The target is an endonuclease domain-containing protein from Geodermatophilaceae, possibly one domain of a longer chain. The site considered here combines strands, neighboring helices and loops, including the end of the chain. The binder is a 117-residue nanobody, whose three variable loops are CDR1, CDR2 and CDR3.

Target sequence: MRLLLHRSDLPTPTAQHRVLDARGRFVAIVDFAWPERRIALEYDGRWHGEPGQFAKDRARLNRLTAAGWRVLFVTAEDMRDPALLLRRIAAALAW

Starting nanobody: QVQLVESGGGLVQAGDSLRLSCAASGRTDNLDEMGWFRQAPGKERERVASIMLQPGIIDYADSVKGRFTISRDNAKRTLYLQMNTLKPEDTAVYYCAALDRTFGAYWGQGTQVTVSS

Every structure and binding outcome here is computed, and none is measured. Numbering runs sequentially along each chain, without an antibody scheme. Mutations are always in the nanobody, and each variant is compared with the parent sequence, the best design up to that point.

## Variant 1: positions 105 and 106

The starting nanobody has no reliable placement on the target, so no contacts can be assigned. With Ala105→Gln and Tyr106→Ser in CDR3, is it a weaker or stronger partner?

Prediction: Weaker, it appears. The placement stays uncertain, leaving no contacts to explain why.

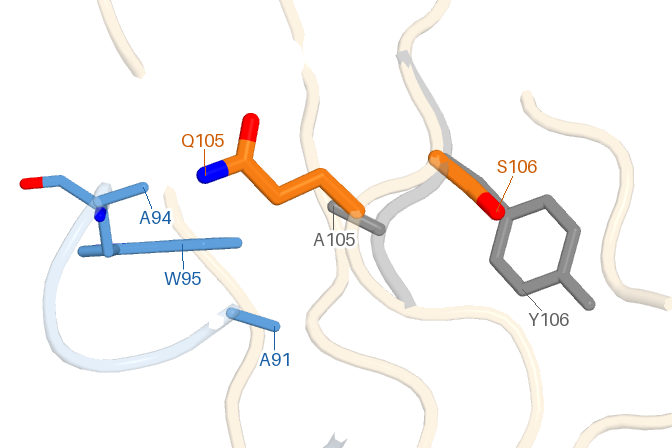
Ala105→Gln and Tyr106→Ser near target Ala91 and Trp95, with old side chains gray (overlaid on the new pose), new ones orange and target residues blue. Only one of the repeated predictions is pictured each time, with dashes for its possible hydrogen bonds; the discussion ignores those that don't recur across predictions.

## Variant 2: position 35

Does Gly35→Met, which adds a long side chain in CDR1, leave binding intact?

Prediction: No, it impairs binding. Neither version docks convincingly, so the cause is unclear.

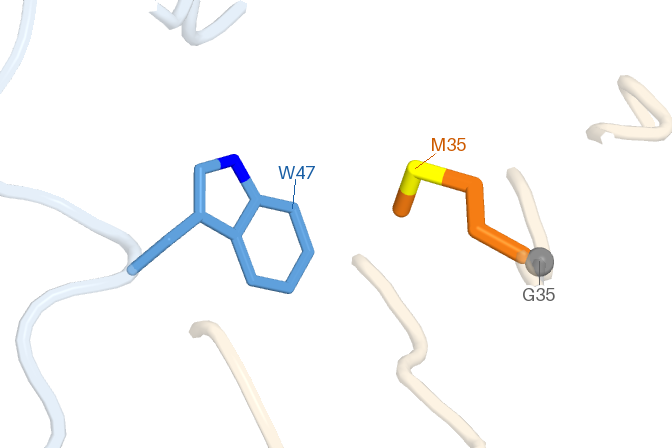
Gly35→Met with target Trp47.

## Variant 3: positions 99 and 101

How would binding shift with two conservative CDR3 mutations, Leu99→Ile and Arg101→Lys?

Prediction: It would likely weaken. Again there is no dependable pose to interpret, and the starting sequence remains the parent.

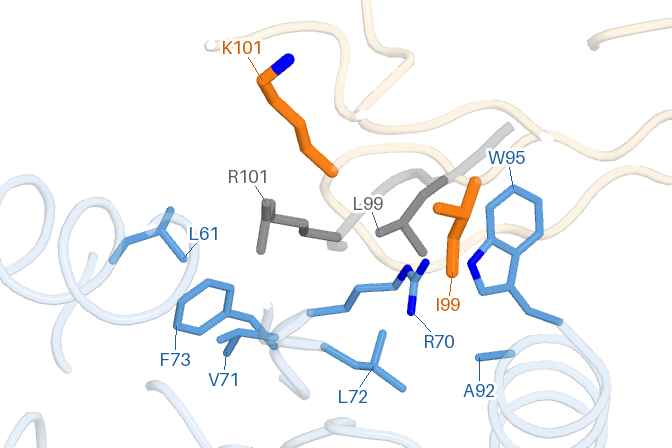
Leu99→Ile and Arg101→Lys with target Arg70, Leu72 and Trp95.

## Variant 4: positions 102 and 104

Thr102→Arg and Gly104→Gln put longer polar side chains into CDR3. Is this variant a weaker or stronger partner?

Prediction: Much stronger, it appears, and both mutations enter the parent sequence. A defined pose emerges. Arg102 lies against target Leu72, hydrogen bonds to the backbone of Phe73 and forms a salt bridge with Asp78, despite the nearby positive charge of Arg88. Gln104 only grazes target Arg88. Arginine's long stem and charged tip plausibly anchor the loop, though neither mutation is tested alone.

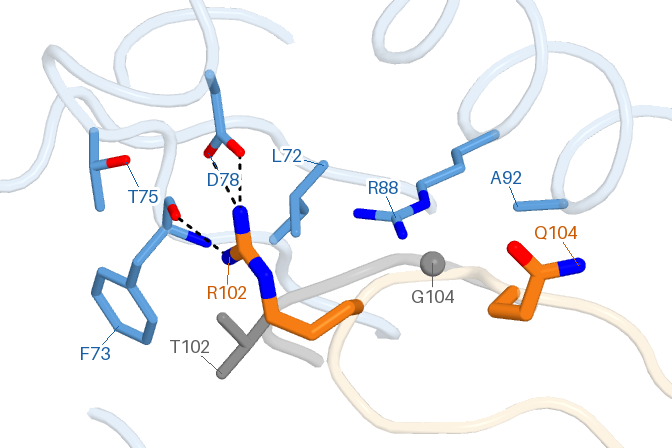
Thr102→Arg and Gly104→Gln with target Leu72, Phe73, Asp78 and Arg88.

## Variant 5: positions 99 and 103

Leu99 rests on target Ala92 and Trp95, while Phe103 nestles among target Ile39, Arg70, Val71, Leu72, Arg88 and Ala92. Do Leu99→Arg and Phe103→Glu leave binding intact?

Prediction: No, they impair it severely. The defined pose is lost, probably because charged groups suit these largely nonpolar surfaces poorly.

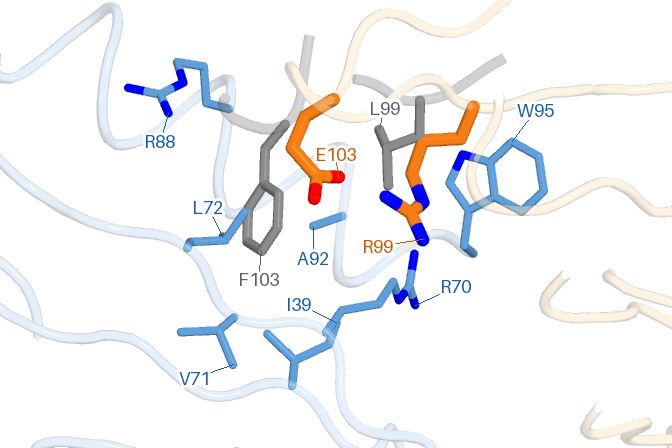
Leu99→Arg and Phe103→Glu with target Ile39, Leu72, Ala92 and Trp95.

## Variant 6: positions 99, 101 and 103

Between Leu99 and Phe103, Arg101 only brushes target Val71 and Leu72. How would binding shift with Leu99→Met, Arg101→Glu and Phe103→Asn?

Prediction: It would likely weaken sharply. The nanobody moves, losing contacts from CDR1 and CDR2. Met99 meets target Arg70 and Trp95, and Glu101 finds no steady partner. Asn103 touches target Arg70 and hydrogen bonds to the Val71 backbone, apparently a poor trade for the ring's broad packing.

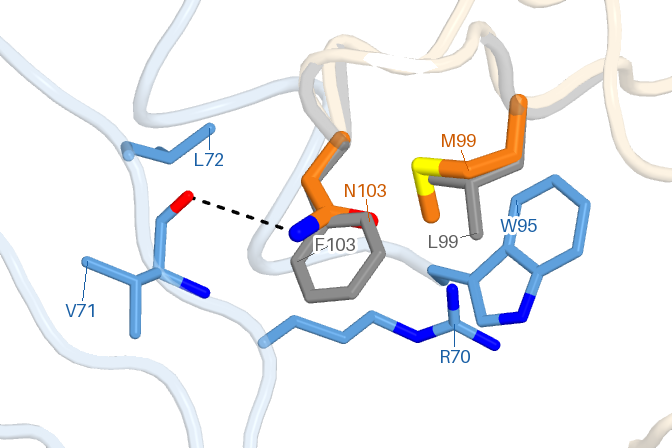
Leu99→Met and Phe103→Asn with target Arg70, Val71 and Trp95.

## Variant 7: positions 103 and 104

Phe103→Glu replaces the well-packed ring, and Gln104→Arg replaces a residue that skims target Arg88. Is the result a weaker or stronger partner?

Prediction: Far weaker, it appears. As in the other Glu103 variant, no reliable pose survives. Burying an acid is probably costly, and Arg104 might also repel target Arg88.

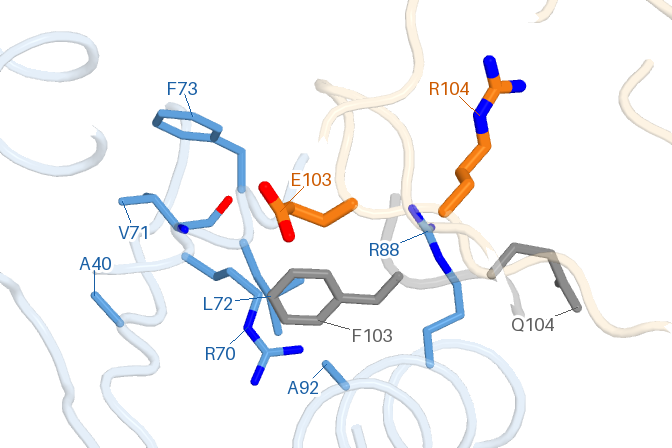
Phe103→Glu and Gln104→Arg with target Arg70, Leu72 and Arg88.

## Variant 8: positions 99 and 105

Leu99 contacts target Ala92 and Trp95, and Ala105 scarcely reaches target Ala91. Do Leu99→Met and Ala105→Glu leave binding intact?

Prediction: Yes, and they improve it, so both are kept. Met99 adds target Ala91 to its contacts, while Glu105 packs against Ala91 and hydrogen bonds to Trp95. Nanobody Arg47 gains a hydrogen bond to the Trp95 backbone, as Glu33 loses its own bond to that residue. A closer fit around the target's chain end may explain the gain.

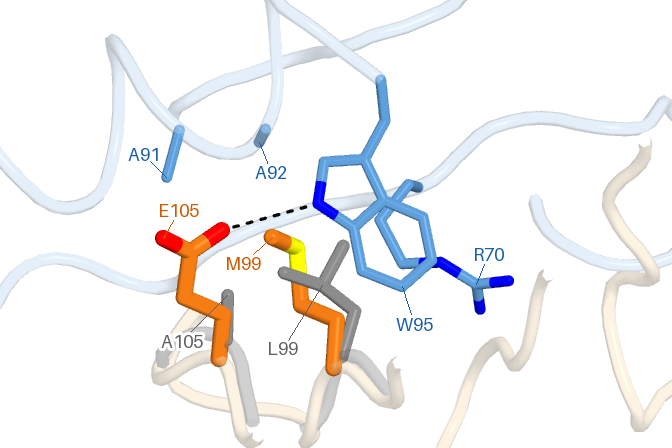
Leu99→Met and Ala105→Glu with target Ala91, Ala92 and Trp95.

## Variant 9: positions 32 and 103

Asp32 in CDR1 leans on target Arg70 and hydrogen bonds to it through its own backbone. How would binding shift with Asp32→Asn plus Phe103→Gly, which removes the ring entirely?

Prediction: It would likely weaken greatly. The pose changes, both new residues hardly touch the target, and Arg102 loses its bond to target Phe73. The emptied space at 103 is a likely cause.

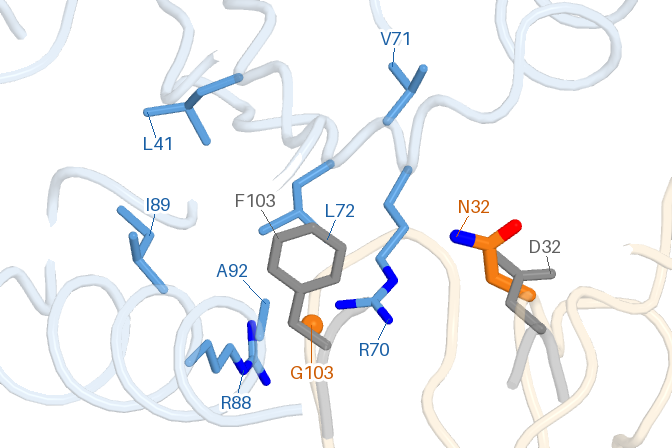
Asp32→Asn and Phe103→Gly with target Arg70, Leu72 and Arg88.

## Variant 10: position 105

Glu105 touches target Ala91 and hydrogen bonds to Trp95. Is the Glu105→Phe variant a weaker or stronger partner?

Prediction: Weaker, it appears. Phe105 covers target Ala91, Ala92 and Trp95 but cannot make the hydrogen bond. Met99 loses both alanines, and nanobody Arg47 loses its bond to Trp95. The ring seems to displace a neighbor from surface that was already covered.

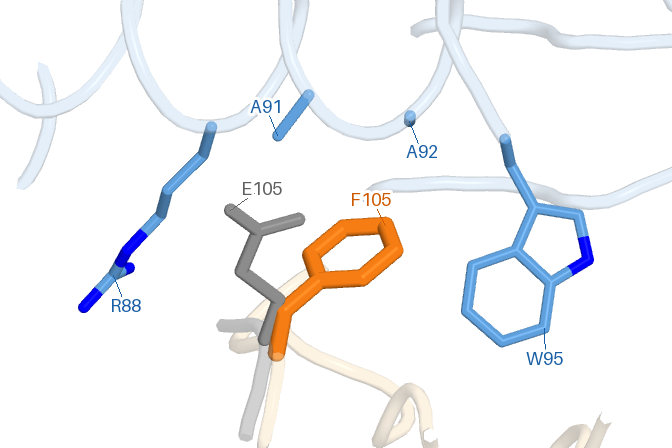
Glu105→Phe with target Ala91, Ala92 and Trp95.

## Variant 11: positions 33, 55 and 99

Glu33 contacts target Trp95, Pro55 in CDR2 sits on target Thr65, and Met99 spans target Ala91, Ala92 and Trp95. Do Glu33→Asp, Pro55→His and Met99→Tyr leave binding intact?

Prediction: No, they impair it badly. Yet Asp33 gains a salt bridge with target Arg70, and His55 hydrogen bonds to target Thr65 and the Ala66 backbone. Tyr99 loses Ala92. The contacts offer little explanation, though tyrosine's bulk or the loss of proline's rigidity could matter.

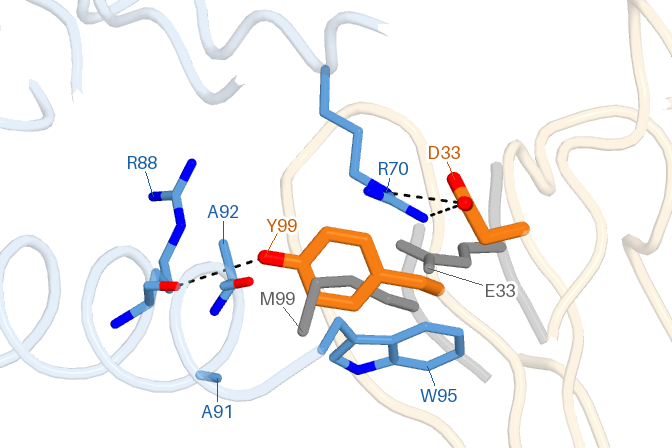
Glu33→Asp and Met99→Tyr with target Arg70, Ala92 and Trp95.

## Variant 12: positions 32 and 99

Asp32 still engages target Arg70, and Met99 the two alanines and Trp95. How would binding shift with Asp32→Asn and Met99→Leu?

Prediction: It would probably not shift, and the parent stays. Asn32 has no steady contact, and Leu99 keeps target Ala92 and Trp95. This tolerance suggests that Gly103 drove the loss in variant 9, and Glu105 much of the gain in variant 8.

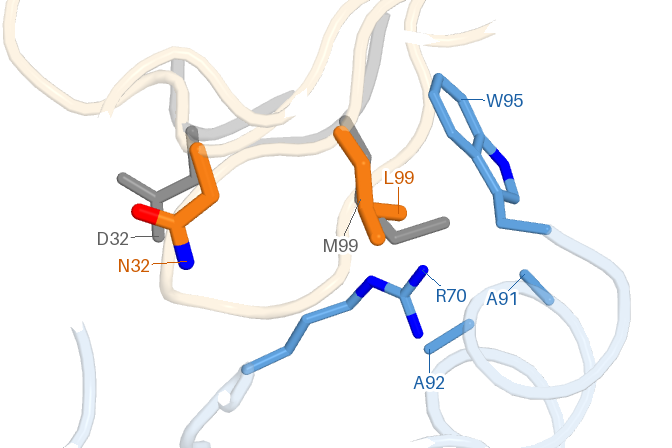
Asp32→Asn and Met99→Leu with target Arg70, Ala92 and Trp95.

## Variant 13: position 50

Ser50 in CDR2 makes no lasting contact with the target. Is the Ser50→Arg variant a weaker or stronger partner?

Prediction: Stronger, it appears, and it becomes the parent sequence. Arg50 reaches target Trp95, and Met52 picks up target Thr65. Arginine often packs well against aromatic rings, which here seems to outweigh its closeness to the positive target Arg38.

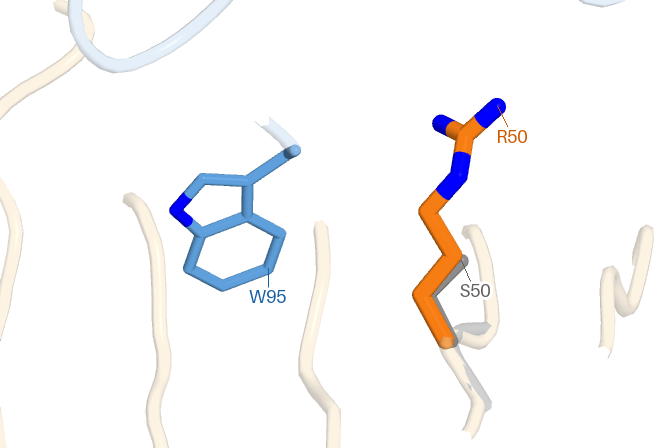
Ser50→Arg with target Trp95.

## Variant 14: positions 98 and 105

Ala98 lightly touches target Trp95, while Glu105 hydrogen bonds to it and contacts Ala91. Do Ala98→Asn and Glu105→Asn leave binding intact?

Prediction: No, they impair it heavily. Asn98 adds no contact, and Asn105 retains only packing against Trp95. As with Phe105, the hydrogen bonds to Trp95 from position 105 and nanobody Arg47 both vanish. Glutamate's reach and charge may organize this corner, although Asn98 could share the blame.

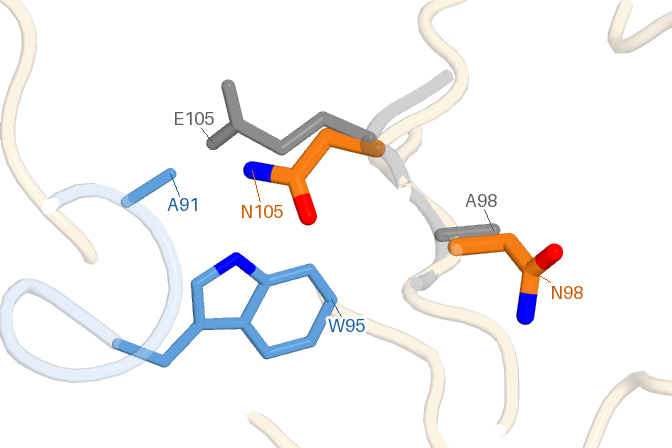
Ala98→Asn and Glu105→Asn with target Ala91 and Trp95.

## Variant 15: positions 55 and 103

Pro55 now rests on target Thr65 and Ala66, and Phe103 on target Ile39, Arg70, Leu72, Arg88 and Ala92. How would binding shift with Pro55→Thr and Phe103→Ile?

Prediction: It would likely weaken. Thr55 moves to target Gly68. Ile103 contacts target Leu72, Arg88 and Ile89 but misses Ile39, Arg70 and Ala92. CDR3 gains contacts with target Phe73 while nanobody Glu33 and Met52 lose some of theirs, hinting that a branched side chain seats the binder differently.

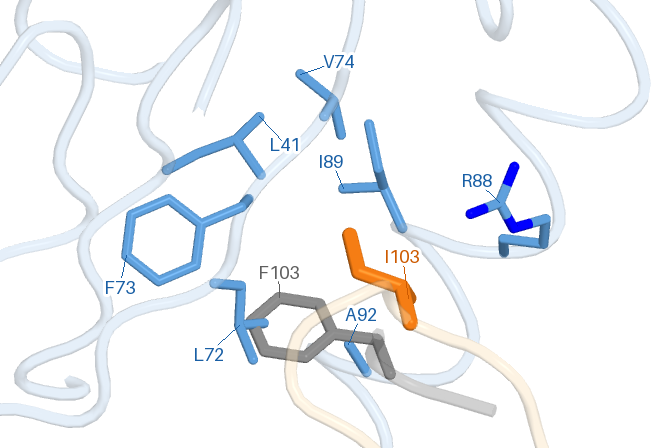
Phe103→Ile with target Leu72, Arg88 and Ile89.

## Variant 16: positions 57 and 103

Ile57 in CDR2 grazes target Arg38 and Gly68, and Phe103 occupies its usual pocket. With Ile57→Leu and Phe103→Met, is the nanobody a weaker or stronger partner?

Prediction: Weaker, it appears. Leu57 remains peripheral. Met103 packs widely, against target Leu41, Leu72, Arg88, Ile89 and Ala92, but like isoleucine it misses Ile39 and Arg70. The pocket seems to reward shape as well as hydrophobicity.

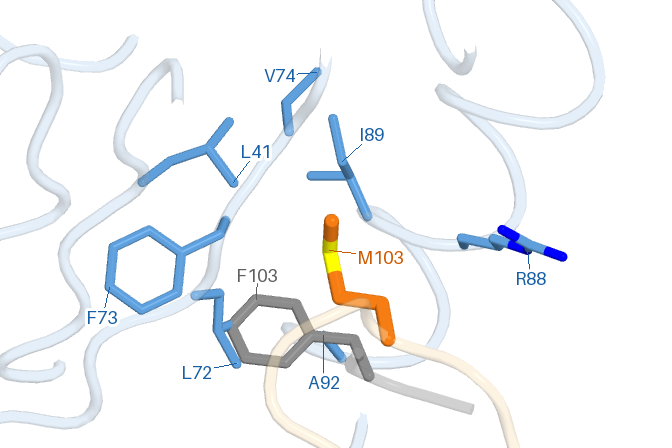
Phe103→Met with target Leu41, Leu72, Ile89 and Ala92.

## Variant 17: positions 33, 53 and 101

In this parent, Glu33 touches target Trp95 and forms a salt bridge with Arg70. Leu53 has no steady contact, and Arg101 skims target Val71 and Leu72. Do Glu33→Asp, Leu53→Ile and Arg101→Phe leave binding intact?

Prediction: Yes, and they improve it, so all three carry forward. Asp33 keeps the salt bridge and the Trp95 contact, while Ile53 and Phe101 touch the target only lightly. The backbones of nanobody Asp32 and Gln54 gain hydrogen bonds to target Arg70. A better fit around that arginine may be the reason, but no single mutation can be credited.

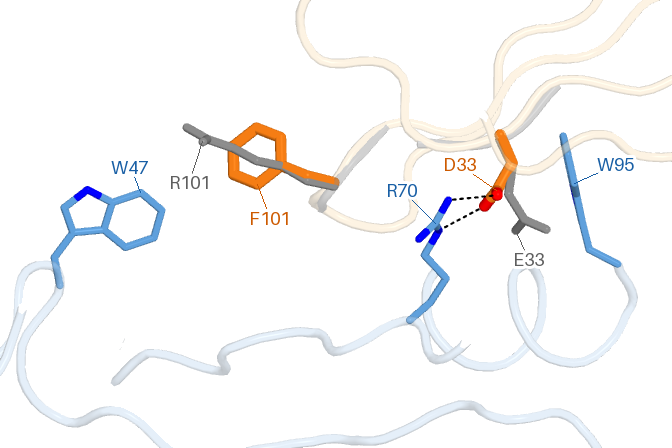
Glu33→Asp and Arg101→Phe with target Trp47, Arg70 and Trp95.

## Variant 18: positions 54 and 103

The Gln54 backbone hydrogen bonds to target Arg70, which Phe103 also touches from its pocket. How would binding shift with Gln54→Tyr and Phe103→Val?

Prediction: It would likely weaken markedly. Tyr54 contacts target Thr65 instead, and Val103 reaches only target Arg88. Asp32 loses its bond to target Arg70, and Arg102 lets go of target Leu72 and Phe73. Valine is probably too small, though Tyr54 may contribute.

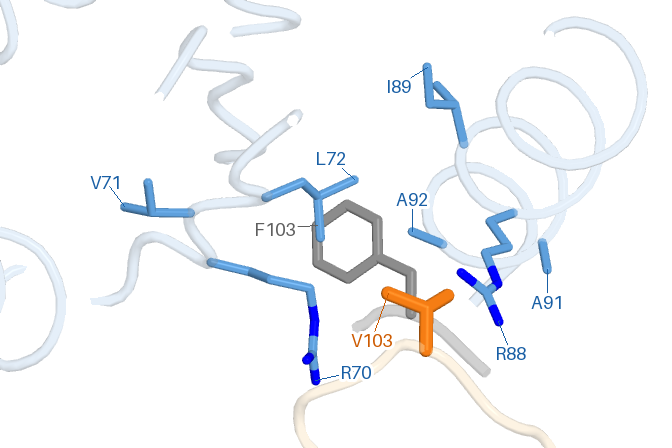
Phe103→Val with target Arg70, Leu72 and Arg88.

## What the target wants

The best design is variant 17, with a confidently modelled interface and far better predicted binding than the start. It carries Glu33→Asp, Ser50→Arg, Leu53→Ile, Leu99→Met, Arg101→Phe, Thr102→Arg, Gly104→Gln and Ala105→Glu.

Final nanobody: QVQLVESGGGLVQAGDSLRLSCAASGRTDNLDDMGWFRQAPGKERERVARIMIQPGIIDYADSVKGRFTISRDNAKRTLYLQMNTLKPEDTAVYYCAAMDFRFQEYWGQGTQVTVSS

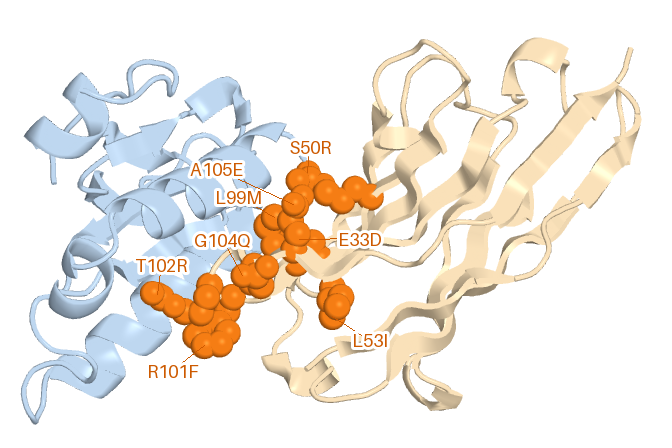
The final complex, with the target pale blue, the nanobody pale orange and side chains that differ from the start as orange spheres.

The predictions favor a CDR3 anchored by arginine at 102, reaching target Asp78 and the Phe73 backbone, and phenylalanine at 103, filling the pocket between the target's strands and helix. Beside them, Gln104 hydrogen bonds to target Arg88 in the final model.

Around target Trp95, they favor methionine or leucine at 99, glutamate at 105 and arginine at 50. Target Arg70 is met by an acid at 33 and backbone hydrogen bonds from 32 and 54, while Pro55 covers target Thr65 and Ala66.

Above all, the predictions argue against replacing Phe103. Every variant that does so fares worse, especially with small or polar substitutes, though each also carries other mutations. Variants that replace Glu105 or Pro55, or put arginine or tyrosine at 99, also lose ground, sometimes despite making new contacts.